# Reading a nanobody interface on a DUF2158 protein

The target is a DUF2158 domain-containing protein from Pseudomonadota, possibly a single domain of it, and the binder is a nanobody (VHH).

Target: MGIRENFKVGSKVVLNSGGPVMTVKSVESTPLSVRYWCQWFAGKKLEQGQFPQDSLEPVPEAGE

Starting nanobody: QVQLQESGGGLVQPGGSLRLSCAASGSVFRIISAGWYRQAPGKQREQVATIGYTGRTYYADSVKGRFTISRDNAKNTVYLQMNSLKPEDTAVYYCNANTQDRGGDYYFSWGQGTQVTVSS

The predicted pose of the binder on its target:
């Protein structure tokens, strides 16, 4: 049984260590891990990074 | 157009307590997530505590059991209760927050910092 994917492309997430809200760009799933490519703006610069599932917290959608 | 205002810093003896506050104002419907960070002279800024939208918290190992992060959603304010303070807790403490406005847009902001000094 593989690891459940907590987020999908388009989900809003934050690192549990802090930082800006990020958008999930893609999901990379294996039987042993789930990792997310996330993107966010730092000023005018688009930044991205890949993070393991356990480092991410959900962000409510508009209207939730 | 979000401002974070920190308060509650000061001089305290070892073993004492302080409570820091971080109030969000401006175009703020709600706080999404927030954190406290500290920077001592000559060191990089480090995470102290974070709190997520669901209320889940994370702490640096050096402060676990002594510090508590909390939030009051009605006041758009985040707190750091600091107990059993030690000289090594001396630093400028900064808050940051992700906030959402009424239009659903997210903003990430830092406060100006508040000095905490733990000394005999």
């Amino acid at each position: 049984m593989g690891i459940r994917e907590n987020f999908k492309v388009g989900s809003k997430v934050v690192l549990n260590s802090g930082g800006p809200v990020m958008t999930v760009k893609s999901v990379e799933s294996t039987p042993l891990s789930v990792r997310y490519w996330c993107q966010w703006f730092a000023g005018k610069k688009l930044e991205q990074g890949q993070f393991p599932q356990d480092s991410l917290e959900p962000v409510p959608e508009a209207g939730e | 157009q979000v401002q974070l205002q920190e308060s509650g810093g000061g001089l305290v003896q070892p073993g004492g307590s302080l409570r820091l506050s971080c109030a969000a104002s401006g175009s703020v419907f709600r706080i999404i997530s927030a954190g406290w960070y500290r920077q001592a002279p000559g060191k990089q800024r480090e995470q102290v505590a974070t709190i997520g939208y669901t209320g889940r918290t994370y702490y640096a190992d050096s402060v676990k059991g002594r510090f508590t992060i909390s939030r009051d959603n009605a006041k758009n304010t985040v707190y750091l209760q600091m107990n059993s303070l030690k000289p090594e807790d001396t630093a400028v403490y900064y808050c940051n927050a992700n906030t959402q406005d009424r239009g659903g847009d997210y903003y990430f902001s830092w406060g100006q910092g508040t000095q905490v000094t733990v000394s005999s």

The target's site combines strand residues K12, V14, E57 and P58 with the loop stretches N16–V21 and V59–A62, plus E64. Numbering runs sequentially along each chain, without an antibody scheme.

All structures and binding effects here are computed, not measured. Each mutant edits the reference, the best nanobody so far, which is initially the starting sequence.

## Mutant 1

Q: Y58 in CDR2 lies against target N16 and hydrogen-bonds to target E57, while F108 in CDR3 covers target G19 and P20. Does Y58S with F108L gain or lose predicted affinity?

A: It loses a great deal. No reliable pose emerges, so new contacts are unknown. Serine may be too small to replace the ring at 58, but the edits cannot be separated here.

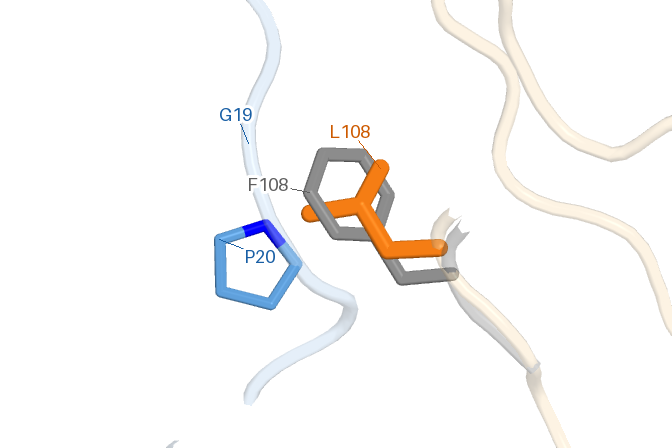
F108L beside target G19 and P20, with the old side chain gray, the new one orange and the target blue. The close-ups each come from a single predicted structure, whose polar contacts are dashed; the text goes by what most predictions agree on, which may be fewer bonds.

## Mutant 2

Q: Y58 contacts target N16 and E57, and G104 in CDR3 grazes target A62. What is the predicted binding consequence of Y58N with G104L?

A: Reduced binding. L104 settles against target A62 and binder T54 gains a hydrogen bond to target E57, but N58 only brushes target N16. The lost aromatic surface plausibly outweighs the gains.

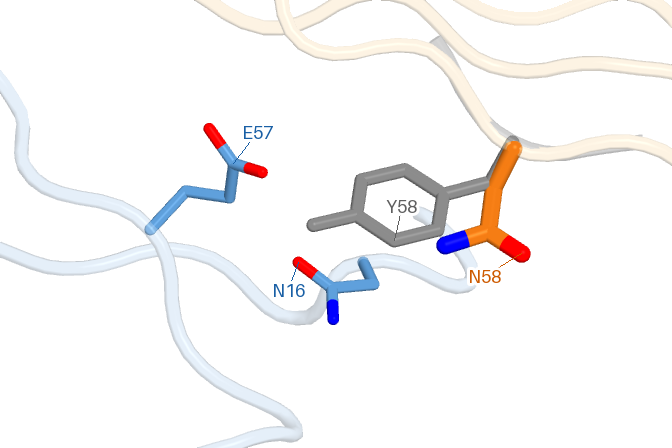
Y58N with target N16 and E57.

## Mutant 3

Q: R30 in CDR1 rests on target P60 and hydrogen-bonds to the target's E64 backbone. Y106 in CDR3 contacts target K12, V21 and V59 and hydrogen-bonds to the P60 backbone. Would R30Y with Y106F likely compromise the hold?

A: Yes, the predicted hold is far weaker, with no dependable pose. Both edits remove groups that bond to the target's backbone, so either could be responsible.

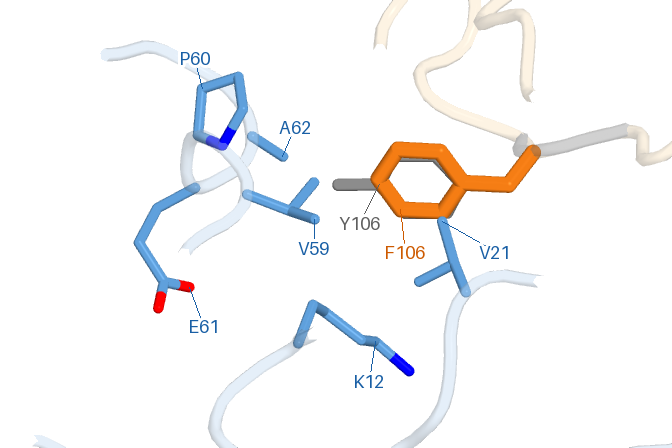
Y106F among target K12, V21, V59 and P60.

## Mutant 4

Q: R30 reaches target P60 and E64, while T54 in CDR2 skims target E57 and P58. Does R30Y with T54D gain or lose predicted affinity?

A: It loses heavily, and its placement is uncertain. Removing a positive charge and adding a negative one probably suits this glutamate-rich stretch of the target poorly.

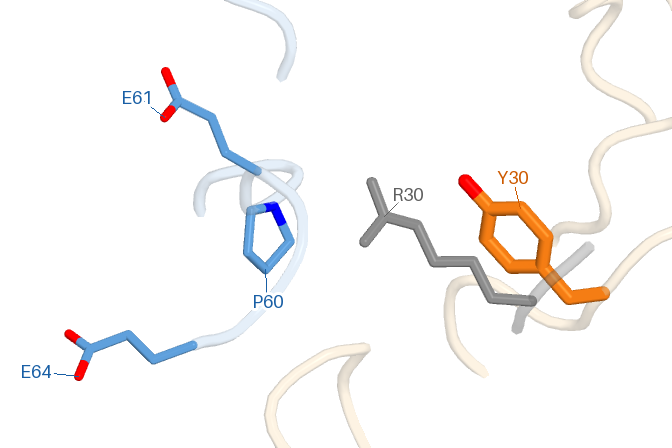
R30Y near target P60, E61 and E64.

## Mutant 5

Q: I32 in CDR1 sits on target V59 and P60, both also contacted by binder Y106. Summarise the expected effect of I32G with Y106T.

A: Greatly reduced binding is predicted, without a trustworthy pose. Shrinking both side chains likely leaves this hydrophobic patch uncovered.

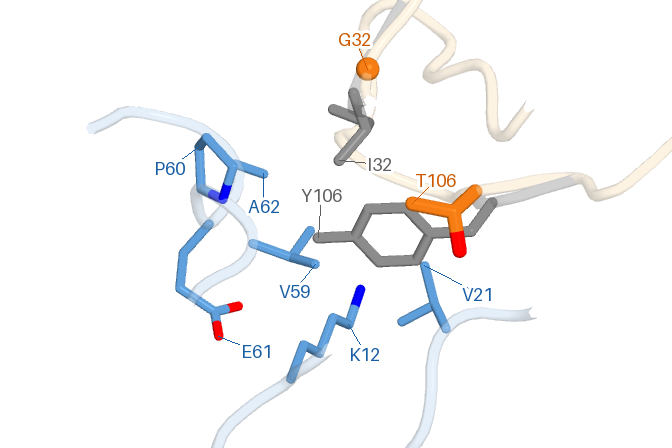
Y106T and I32G around target K12, V21, V59 and P60.

## Mutant 6

Q: Y53 in CDR2 leans on target P60, and Y58 contacts target N16 and hydrogen-bonds to E57. Would Y53W with Y58F likely compromise the hold?

A: Unlikely; the hold is predicted to tighten, and this mutant becomes the reference. W53 stays on target P60, F58 lies against target N16 and E57, and binder T54 now packs against target P58. The hydrogen bond from 58 appears dispensable. Tryptophan's broad face may suit proline, though neither edit can claim the gain alone.

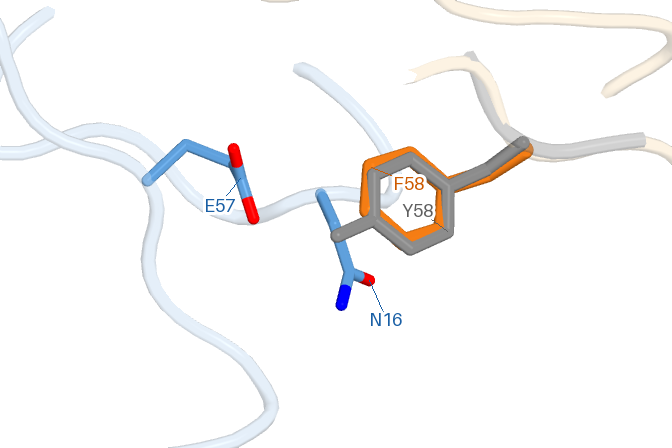
Y58F with target N16 and E57.

## Mutant 7

Q: W53 covers target P60, whose backbone hydrogen-bonds to binder Y106. Does W53H with Y106F gain or lose predicted affinity?

A: It loses substantially. H53 still meets target P60 and F106 keeps target K12, V21 and V59, but the backbone bond disappears, as does binder T54's contact with target P58. The missing hydroxyl and the smaller ring at 53 may both matter.

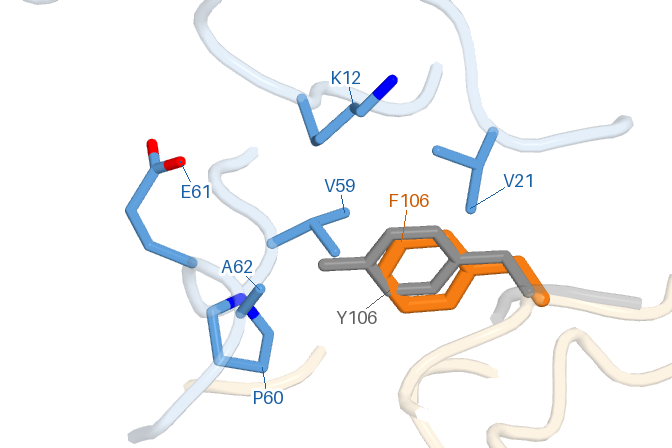
Y106F among target K12, V21, V59 and P60.

## Mutant 8

Q: F58 rests on target N16 and E57, and F108 on target G19 and P20. What is the predicted consequence of F58N with F108Y?

A: Reduced binding. Y108 keeps the same partners, but N58 hardly reaches target N16 and S17. Binder Y37 loses its hydrogen bond to the target's S17 backbone, and binder T50 no longer packs there. A ring at 58 may help seat these neighbours.

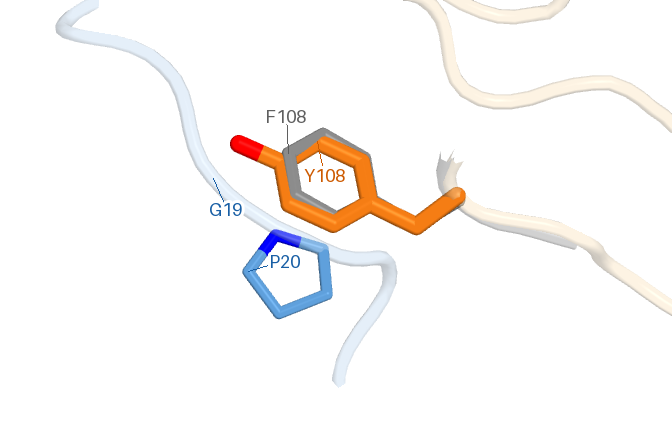
F108Y beside target G19 and P20.

## Mutant 9

Q: R56 in CDR2 forms a salt bridge with target E57, and Y106 spans target K12, V21, V59 and P60. Would R56P with Y106F likely compromise the hold?

A: Yes, severely, by prediction. P56 touches target E57 without a salt bridge, F106 keeps only target V21, and binder T54 and F58 lose their packing. New contacts, binder Q47 to target S17 and binder W53 to target V59, apparently cannot compensate. Proline may also distort CDR2.

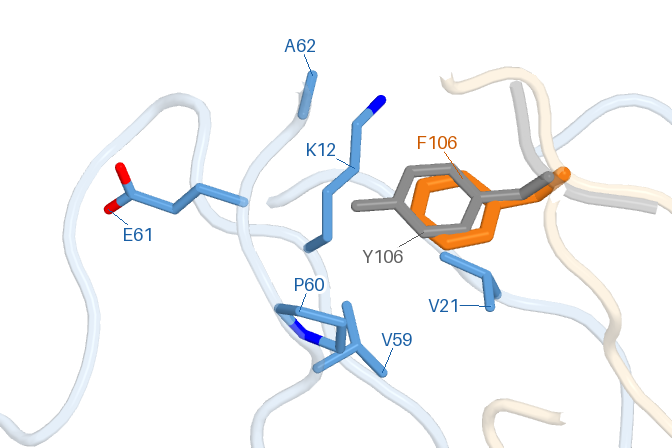
Y106F among target K12, V21, V59 and P60.

## Mutant 10

Q: I32 contacts target V59 and P60, and F108 contacts target G19 and P20. Does I32V with F108L gain or lose predicted affinity?

A: It gains, and becomes the reference, retaining W53 and F58. Both smaller hydrophobic residues keep the same partners, so the contacts do not explain the gain. Since F108L is tolerated here, Y58S becomes the likelier cause of mutant 1's loss.

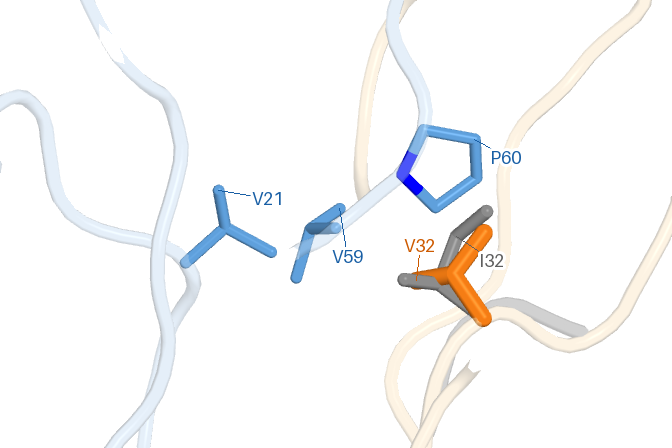
I32V near target V21, V59 and P60.

## Mutant 11

Q: T50 in CDR2 hydrogen-bonds to the target's N16 backbone and touches S17, while L108 covers target G19 and P20. Summarise the expected effect of T50H with L108Q.

A: Weaker predicted binding. H50 merely packs against target N16. Q108 gains a hydrogen bond to the target's G19 backbone but leaves P20. Histidine may be too bulky for this loop, and glutamine too polar to cover proline.

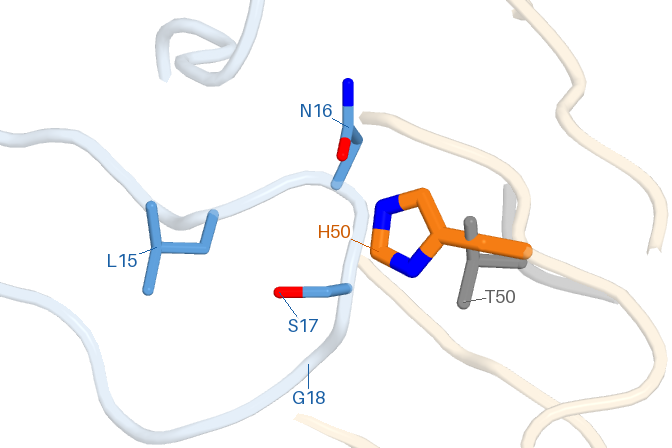
T50H beside target L15, N16, S17 and G18.

## Mutant 12

Q: V32 meets target V59 and P60, and W53 also meets P60. Would V32I with W53M likely compromise the hold?

A: Yes, the modelled hold is much poorer, and no convincing pose is found. Earlier references accommodate I32, so suspicion falls more on flexible methionine replacing a flat ring.

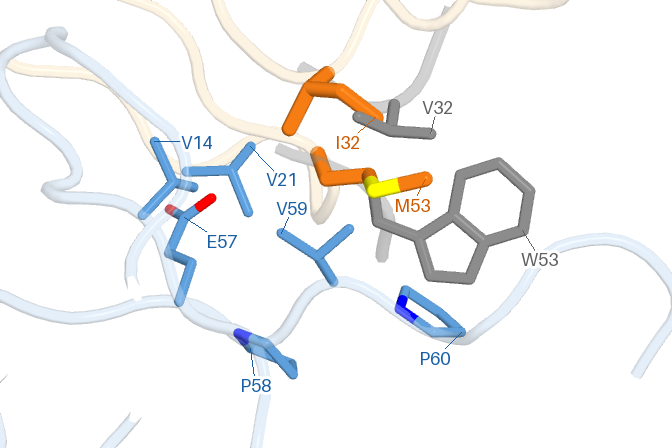
V32I and W53M near target V21, P58, V59 and P60.

## Mutant 13

Q: R30 now hydrogen-bonds to the target backbone at E61 and E64. N98 in CDR3 does so at G19 and V21, and touches target P20. Does R30K with N98Q gain or lose predicted affinity?

A: It loses sharply, and the pose is unresolved. These edits preserve charge and polarity but alter shape and reach, which backbone hydrogen bonds probably tolerate poorly.

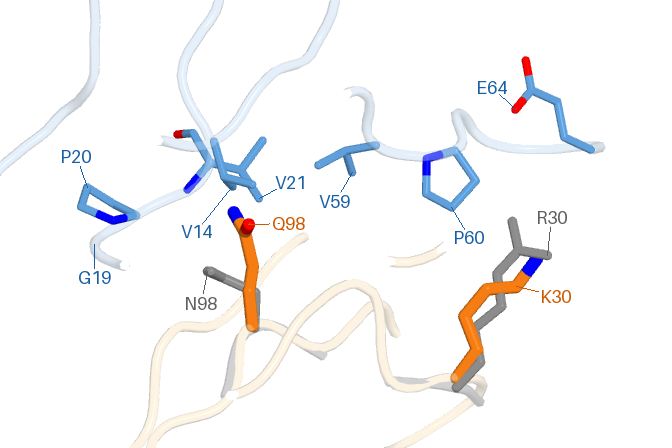
N98Q and R30K laid onto the reference's pose, near target G19, P20, V21, P60 and E64.

## Mutant 14

Q: S33 in CDR1 grazes target V14, and Y106 contacts target K12, V21, V59 and the P60 backbone. What is the predicted consequence of S33N with Y106F?

A: Much reduced binding. N33 packs against target V14, but F106 retains only target V21, and binder Q47 loses a hydrogen bond to the target's N16 backbone. The tyrosine hydroxyl may help position its ring, although N33 could also disturb the fit.

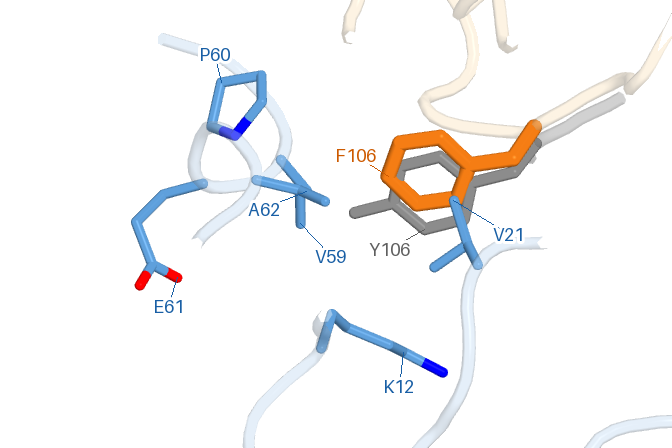
Y106F among target K12, V21, V59 and P60.

## Mutant 15

Q: R56 pairs with target E57, and Y106 lies among target K12, V21 and V59. Would R56K with Y106R likely compromise the hold?

A: Yes, a large loss is predicted, with no credible pose. Lysine could in principle keep the salt bridge, whereas R106 would put a positive charge beside the target's lysine and valines, making it the stronger suspect.

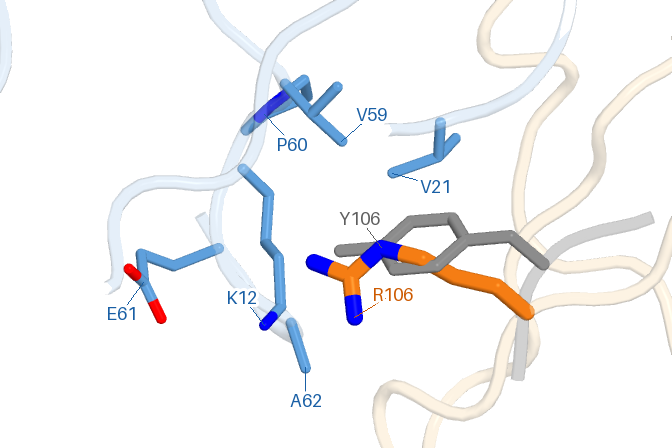
Y106R among target K12, V21, V59 and P60.

## Mutant 16

Q: T54 touches target P58, and L108 touches target G19 and P20. Does T54S with L108I gain or lose predicted affinity?

A: It loses considerably. Both keep their partners, S54 adds a hydrogen bond to target E57, and binder T50 gains packing on target N16. However, binder F58 slips off target E57 and binder Y106 off target K12. Altered side-chain branching may shift the fit, but the contacts hardly explain so large a drop.

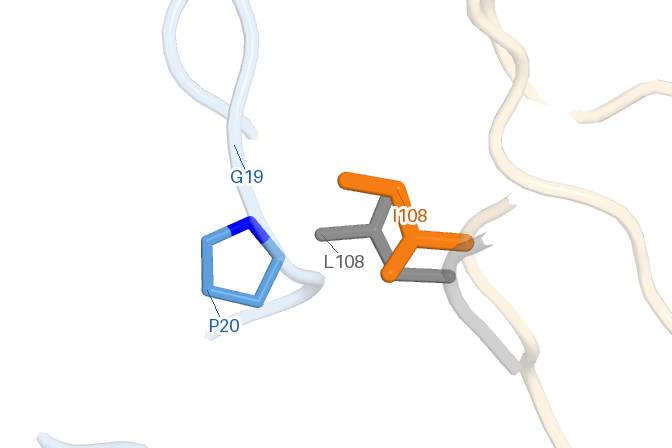
L108I beside target G19 and P20.

## Mutant 17

Q: W53 and Y106 both contact target P60, with Y106 also covering target K12, V21 and V59. Summarise the expected effect of W53M with Y106V.

A: Far weaker predicted binding, without a reliable pose. Both aromatic rings are gone and valine cannot supply the hydroxyl, so hydrophobicity alone seems insufficient.

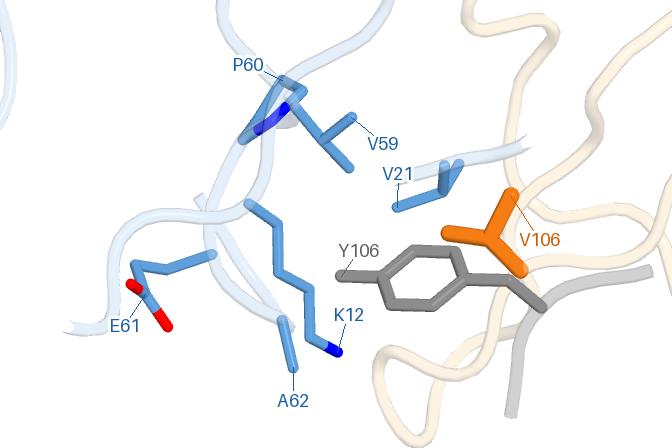
Y106V among target K12, V21, V59 and P60.

## What the predictions favor

The best design is mutant 10, carrying I32V, Y53W, Y58F and F108L. It is predicted to bind far better than the start, with moderate confidence in its interface.

Final nanobody: QVQLQESGGGLVQPGGSLRLSCAASGSVFRIVSAGWYRQAPGKQREQVATIGWTGRTFYADSVKGRFTISRDNAKNTVYLQMNSLKPEDTAVYYCNANTQDRGGDYYLSWGQGTQVTVSS

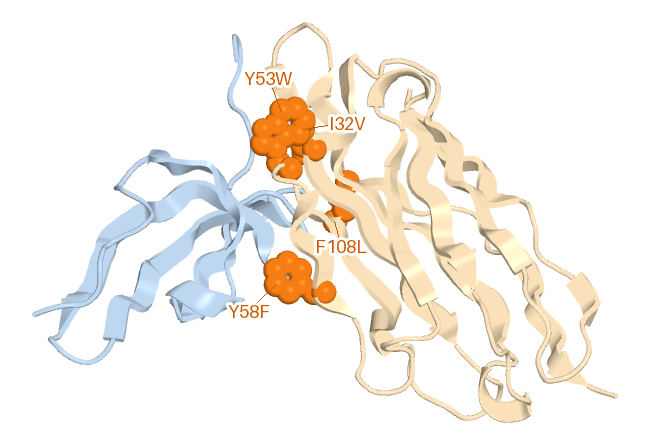
The final complex, target pale blue and binder pale orange, with side chains that differ from the start as orange spheres.

Because edits come in pairs, each position's preference is an inference. Around target V59 and P60, the predictions favor a compact hydrophobic residue at binder 32, a large aromatic at 53 and tyrosine at 106, offering both a ring and a backbone hydrogen bond. Every mutant replacing Y106 fares far worse.

Along the target's N16–V21 loop, they favor phenylalanine at binder 58 and leucine at 108, with T50, N98 and framework Y37 and Q47 bonding to the backbone. The target's acidic stretch appears to suit binder R30 and R56, with T54 against target P58.

The predictions argue against small polar residues at binder 58, methionine at 53, removing positive charge near the target's glutamates, and reshaping side chains that bond to its backbone.